# Shaping a minibinder against a vacuolar ATPase F subunit

Let us begin with the starting design, a 91-residue minibinder whose three helices were modelled against the F subunit of a bacterial vacuolar H+-transporting two-sector ATPase.

The target: MDFYVIGDEHMVLGFGLVGIPGTIVSSGDQMLDEIKSVIEKNVKIIMVNERIADSVRDKIETMILKMDFPLVIEIPDRNGPLPDRKSLRELLKSSIGFSL

The starting binder: MKKKSKKEIREEIEILIEKIRSIFIKILMLILENDDAFIKFELLKILNELVDVMSKKDGDKEIIIKKLEKIIKKLEKVYKKMRKLVKELNQ

Modelled complex:
């Protein structure tokens, strides 16, 4: 499974230590440009720093809308998950109607 | 106690790093199937510890080894927690 990380320096360095390549970006616009570049490499899974992605999330979703790959996964940084993020249990209770 | 050679210490660290990589990837594969923001955050805190351990060039190598062993135990705990959560949700 091919992973790639796009985020802040600490995130990219850490994932590099576990064998996952990445690119350091500092803005949503830089992240968009890098996602375009990474798509050309046939990477299956792109992990993005969720705080950087926050300002460009709709643009990311539009970019990958008609593609089977890549999957884009948002990763919290040192400051923790964004306030509206949910655990798996909370997601199942609220959005898909499954009983927990 | 016998003093380990530089080569033996380096090999031990490499073995520990490989074990960390293996467990880390297993957790990521579970996250792909079952996204959980707080498990992801716990994983990132452990990753930041790893960065801190590996960034200290002047550190005592036996202390580094002990810290890597603690990181492995933390990763095993996260893996078990995630496996248990996934098992409960599939019932």
């Amino acid at each position: 499974m091919d992973f790639y990380v796009i985020g802040d320096e600490h995130m990219v360095l850490g994932f590099g230590l576990v064998g996952i390549p990445g690119t350091i970006v500092s803005s949503g616009d830089q992240m968009l440009d890098e996602i375009k570049s990474v798509i050309e490499k046939n990477v299956k899974i792109i992990m993005v720093n969720e705080r950087i992605a926050d300002s460009v999330r709709d643009k990311i979703e539009t970019m990958i809308l008609k593609m089977d790959f890549p999957l884009v996964i948002e990763i919290p940084d040192r400051n923790g998950p964004l306030p509206d993020r949910k655990s798996l249990r909370e997601l199942l209770k609220s959005s898909i109607g499954f009983s927990l | 106690m016998k003093k380990k050679s530089k080569k033996e210490i380096r090999e031990e660290i490499e073995i520990l790093i490989e074990k960390i990589r293996s467990i880390f990837i297993k957790i990521l594969m579970l996250i792909l199937e079952n996204d959980d923001a707080f498990i992801k955050f716990e994983l990132l805190k452990i990753l930041n510890e790893l960065v801190d351990v590996m960034s200290k060039k002047d550190g005592d190598k036996e202390i580094i080894i002990k810290k890597l062993e603690k990181i492995i135990k933390k990763l095993e705990k996260v893996y078990k927690k995630m496996r248990k959560l996934v098992k409960e949700l599939n019932q």

Every structure and binding outcome here came from computation rather than measurement.

The binder's first helix lay across a greasy patch formed by the target's F3, F15, V18, I45, M47 and I73. Its second helix ran from the target's loop at P76 and P81 to the target helix bearing H10, G14 and L17. The binder's connecting loop and third helix met the target near L88.

All mutations were in the binder, and each candidate was compared with the incumbent, the best design up to that point.

## 1. Positions 21, 47 and 48

The candidate with R21->H, L47->N and N48->H was strongly disfavored by the calculation. R21 and L47 had both rested against the target's V18, and N48 had hydrogen-bonded to its H10. No reliable binding arrangement emerged, so we cannot single out a culprit.

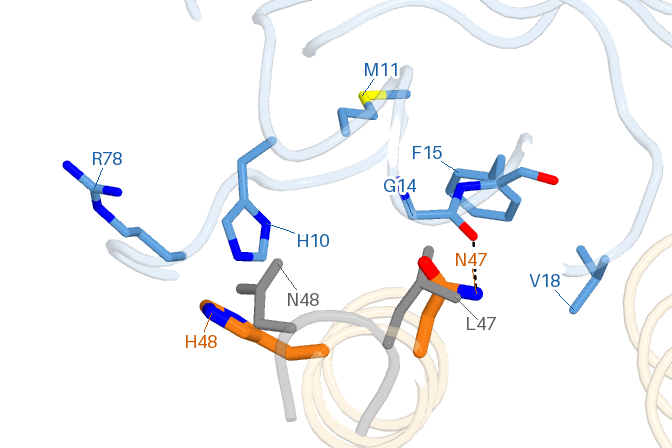
L47->N and N48->H near the target's H10, G14, F15 and V18, with old side chains gray, new ones orange and target residues blue. Only one of the repeated predictions is pictured each time, with dashes for its possible hydrogen bonds; a bond that most other predictions lack is treated as absent in the text.

## 2. Positions 21, 25 and 44

Next came R21->G, I25->K and L44->Y, which the calculation disfavored. Glycine kept only a trace of arginine's contact with the target's V18, and the binder's L47 lost V18 too. The lysine added the target's F3, while the tyrosine reached its D77 and R78. Uncovering V18 may have outweighed those gains.

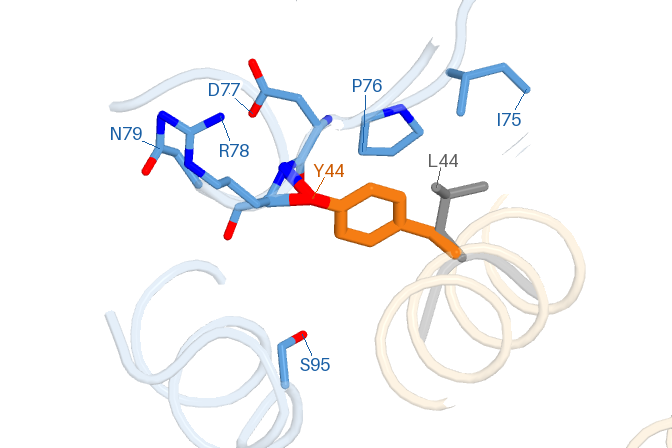
L44->Y beside the target's P76, D77 and R78, with the old binder laid onto the new pose.

## 3. Position 44

On its own, L44->D was disfavored. Leucine had grazed the target's M11, F15, I75 and P76. Aspartate instead met the target's D77 and hydrogen-bonded to the R78 backbone. A negative charge between greasy residues and another acid plausibly cost more than that bond repaid.

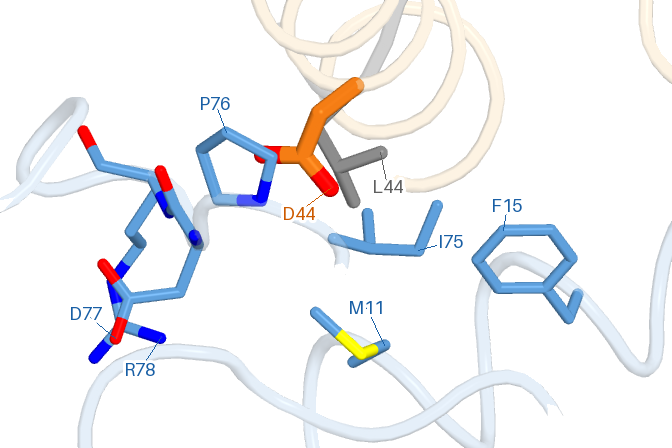
L44->D among the target's M11, F15, I75, D77 and R78.

## 4. Position 20

The calculation strongly disfavored I20->E. Isoleucine had only brushed the target's V18, and glutamate made no lasting contact. So small a loss hardly explains the result, though a charge may sit poorly at this hydrophobic edge.

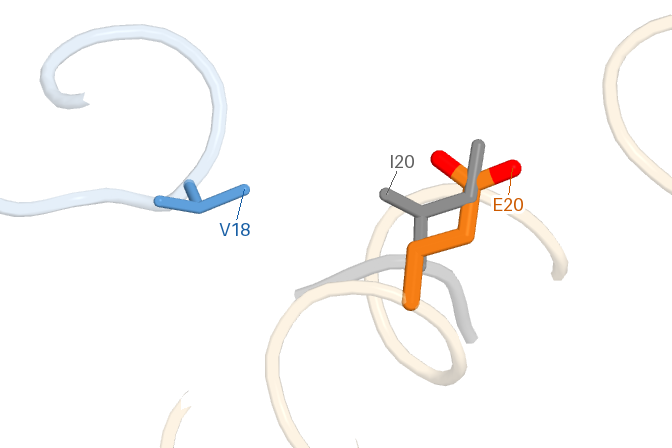
I20->E near the target's V18.

## 5. Positions 21, 24 and 25

Combining R21->E, F24->Y and I25->Y gave a strongly disfavored candidate with no dependable placement on the target. The original residues had covered the target's F15, V18 and I20. An acid and two hydroxyl groups perhaps made this face too polar.

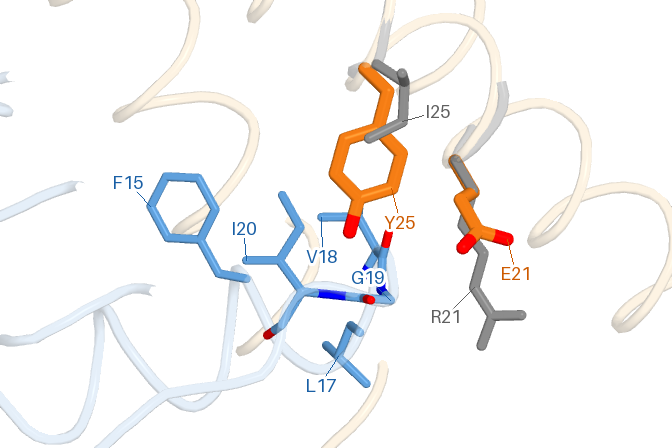
I25->Y and R21->E near the target's F15, V18 and I20, laid onto the earlier design's pose.

## 6. Positions 21, 47 and 89

R21->Q, L47->I and L89->E were heavily disfavored together, and the complex could not be modelled with confidence. R21 and L47 had touched the target's V18, and L89 its L88 and L92. With two separate regions altered, the cause stayed open.

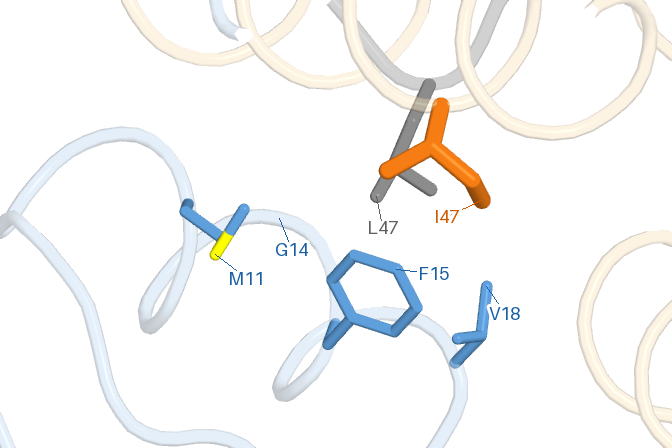
L47->I by the target's G14, F15 and V18.

## 7. Positions 29, 44 and 50

For M29->Q, L44->E and L50->F, the calculation was strongly unfavorable and gave no trustworthy pose. M29 had covered the target's M1 and F3, and L50 its L17. An acid at position 44 echoed candidate 3, although either companion could also have contributed.

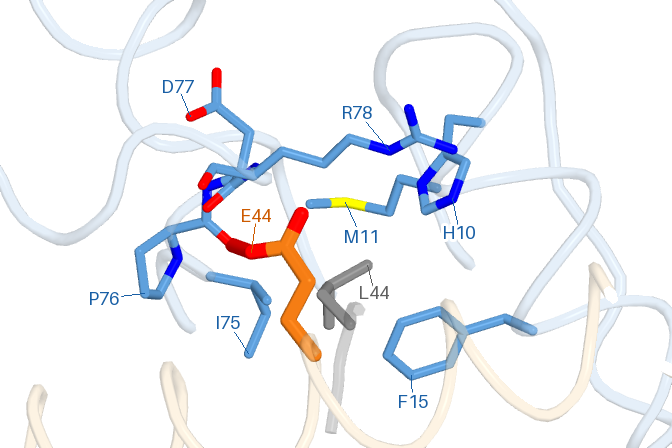
L44->E near the target's F15, I75 and D77.

## 8. Positions 25, 40 and 48

The set I25->W, K40->F and N48->Q was sharply disfavored, and its position on the target was uncertain. Phenylalanine could not supply K40's hydrogen bond to the target's E74 backbone. Tryptophan might also have crowded the target's I20, and glutamine might have disturbed the bond to its H10.

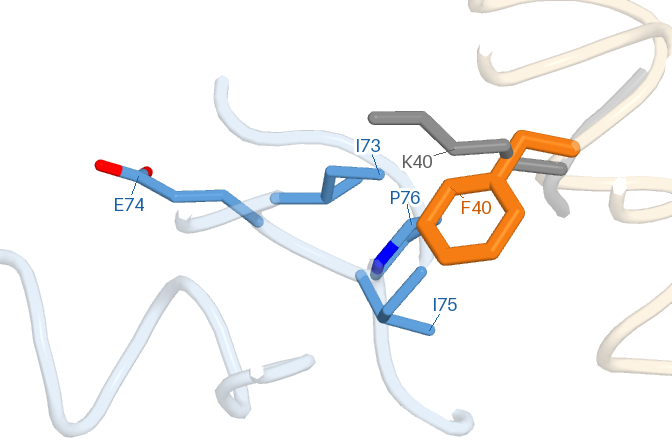
K40->F by the target's E74, I75 and P76, laid onto the earlier design's pose.

## 9. Positions 32, 41 and 85

With L32->I, F41->W and L85->D, the candidate was neither favored nor disfavored. Tryptophan kept the target's P76, G80 and P81 and added R78. However, position 32 lost the target's I73, position 85 left its L88 and R89, and the binder shifted, loosening its loop from L88. Gains and losses may have cancelled. The starting design remained the incumbent.

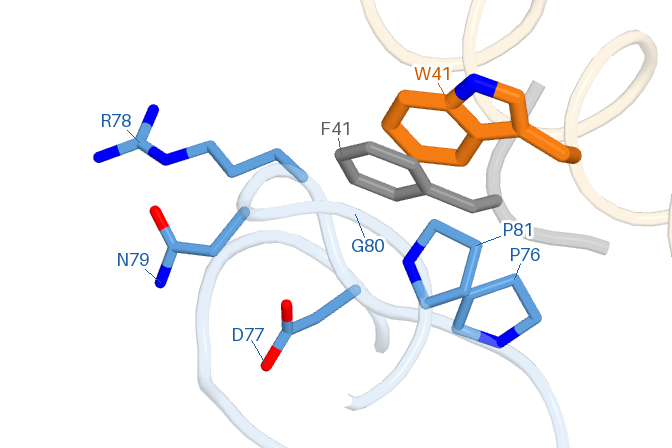
F41->W against the target's P76, R78, G80 and P81.

## 10. Positions 21, 35 and 41

The calculation strongly disfavored R21->V, D35->L and F41->V, finding no convincing complex. D35 had only skimmed the target's L88 and L91. Valine was probably too short to replace F41 across the target's P76 and P81, or R21 along its V18, but neither change was isolated.

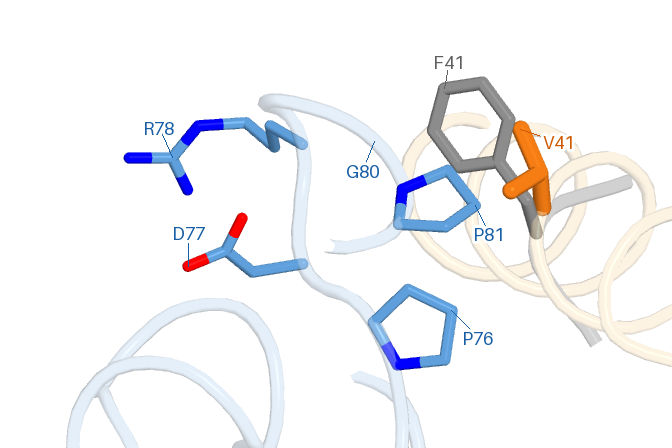
F41->V by the target's P76, G80 and P81, laid onto the earlier design's pose.

## 11. Position 20

I20->V left the calculation essentially indifferent and was not kept. Valine brushed the target's V18 just as isoleucine had. Set beside the glutamate result, this suggests that nonpolar character mattered more here than exact size.

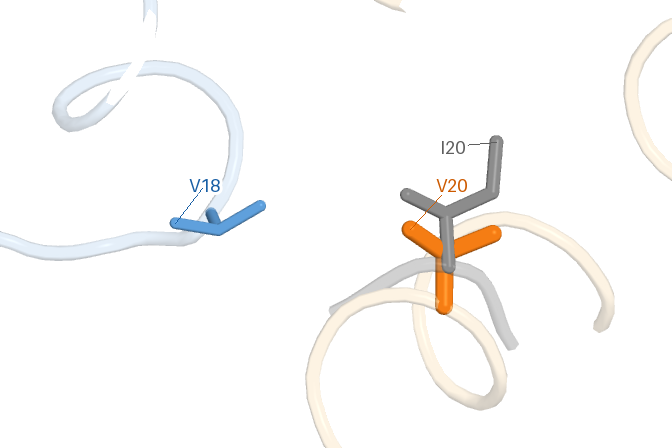
I20->V near the target's V18.

## 12. Positions 28, 47 and 48

L28->I, L47->N and N48->L were favored by the calculation, and all three entered the new incumbent. Isoleucine kept the target's F3 and M47. Asparagine gave up the target's V18 but hydrogen-bonded to the backbone of G14, a residue with no side chain to obstruct it. Leucine traded the hydrogen bond to the target's H10 for nonpolar contact with H10 and R78.

Elsewhere, the binder's K40 settled closer along the target's E74 and I75, while its I25, M29 and V51 shed some contacts. Notice that L47->N also appeared in candidate 1, so its effect seems to have depended on its companions. The credit belongs to the combination.

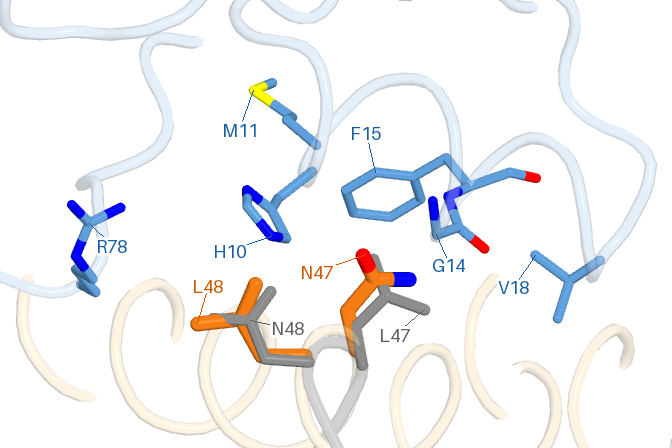
L47->N and N48->L beside the target's H10, G14, F15 and R78.

## 13. Position 41

Against this incumbent, F41->E was disfavored. The ring had spanned the target's P76, R78, G80 and P81, whereas glutamate retained only P81. Prolines offer good surfaces for aromatic rings, and losing that fit probably explains the decline.

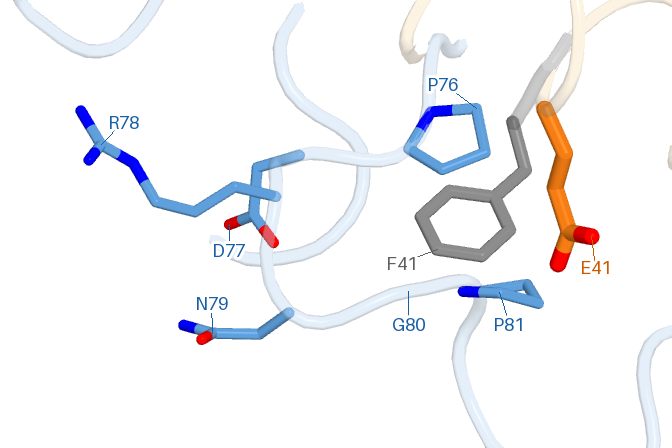
F41->E by the target's P76, R78, G80 and P81.

## 14. Position 40

The single mutation K40->D was strongly disfavored and left no credible pose. Lysine had stretched along the target's E74, I75 and P76, donating a hydrogen bond to the E74 backbone. Aspartate lacks both the reach and the donor, and nearby acids may have repelled it.

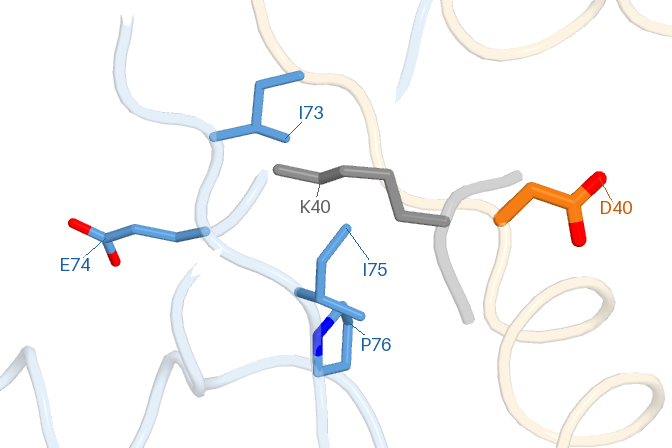
K40->D by the target's E74, I75 and P76, laid onto the earlier design's pose.

## 15. Positions 24, 32 and 51

The calculation disfavored F24->Y, L32->F and V51->I. Tyrosine kept the target's F15 and V18, and position 51 exchanged the target's L13 for H10 and G14. Phenylalanine at position 32 kept the target's L71 but lost I45 and I73, possibly fitting that hollow poorly. The binder's N47 also moved its hydrogen bond from the target's G14 to F15.

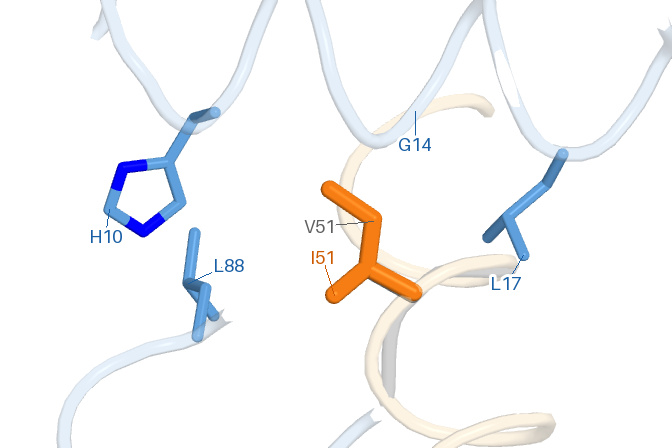
V51->I near the target's H10, G14 and L17, with the old binder laid onto the new pose.

## 16. Position 38

F38->H made no real difference to the calculation, and the incumbent stayed. Histidine touched the target's S87 as phenylalanine had, suggesting that this polar neighbor could accept either ring.

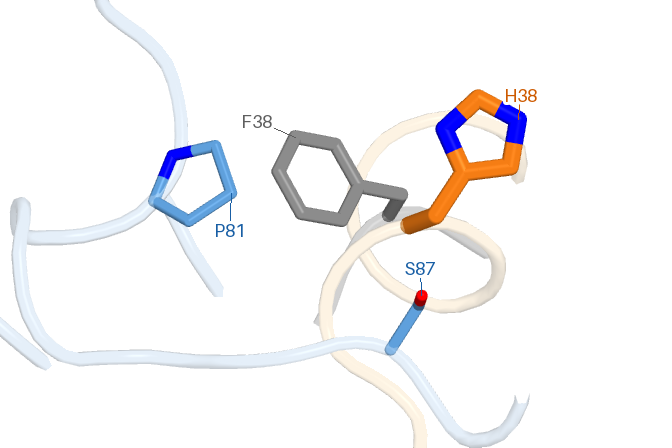
F38->H near the target's P81 and S87.

## 17. Position 24

F24->M was favored and was carried into the incumbent. Methionine met the target's F15 and V18, just as phenylalanine had, so the contacts alone do not explain the gain. Its flexible chain may have fitted between them more comfortably.

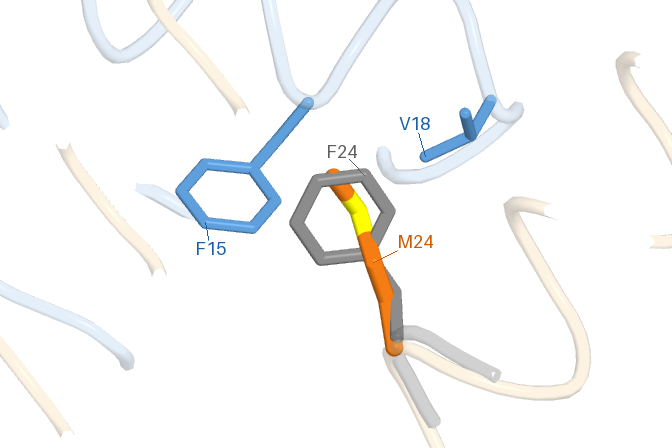
F24->M against the target's F15 and V18.

## 18. Position 41

Tried on the methionine-bearing incumbent, F41->E was again disfavored by the calculation. Glutamate held only the target's P81, and the binder's L44 lost the target's I75, as it had in candidate 13. The ring may therefore have helped seat its neighbor as well.

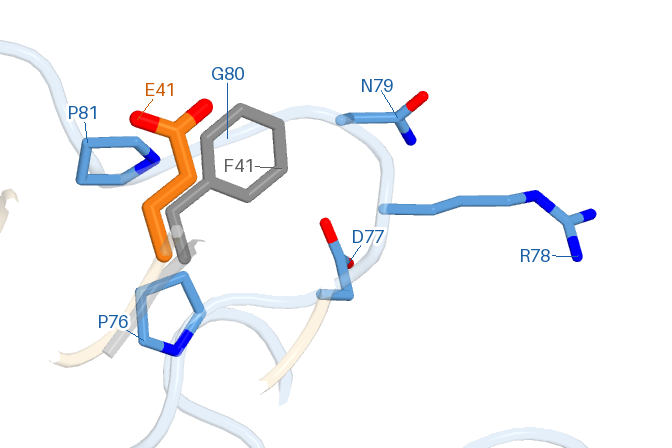
F41->E beside the target's P76, R78, G80 and P81.

## What this target wants

The best design was candidate 17, carrying F24->M, L28->I, L47->N and N48->L. The calculation strongly favored it over the start, and its predicted interface was confident.

Its sequence: MKKKSKKEIREEIEILIEKIRSIMIKIIMLILENDDAFIKFELLKINLELVDVMSKKDGDKEIIIKKLEKIIKKLEKVYKKMRKLVKELNQ

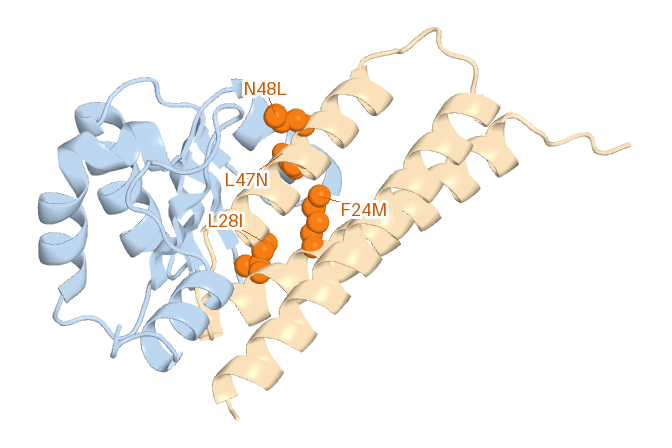
The final complex, with the target pale blue, the binder pale orange and side chains that differ from the start as orange spheres.

On the binder's first helix, the predictions favored nonpolar coverage: methionine at 24 against the target's F15 and V18, isoleucine at 28 over its F3 and M47, and leucine at 32 among its I45, L71 and I73. Position 20 accepted isoleucine or valine. The binder's R21 ended up hydrogen-bonded to the target's V18 backbone. Every candidate replacing it was disfavored, though it was never changed alone.

On the second helix, they favored lysine at 40 reaching the target's E74 backbone, an aromatic ring at 41 across its P76 and P81, and leucine at 44 beside its I75. Asparagine at 47, bonded to the target's G14 backbone, was favored in company with leucine at 48 and isoleucine at 28. The binder's loop and third helix completed the modelled interface around the target's L88.

The clearest thing to avoid was an acid at binder position 20, 40, 41 or 44, each disfavored on its own. Overall, the predictions favored a snug hydrophobic face with well-placed hydrogen bonds to the target's backbone.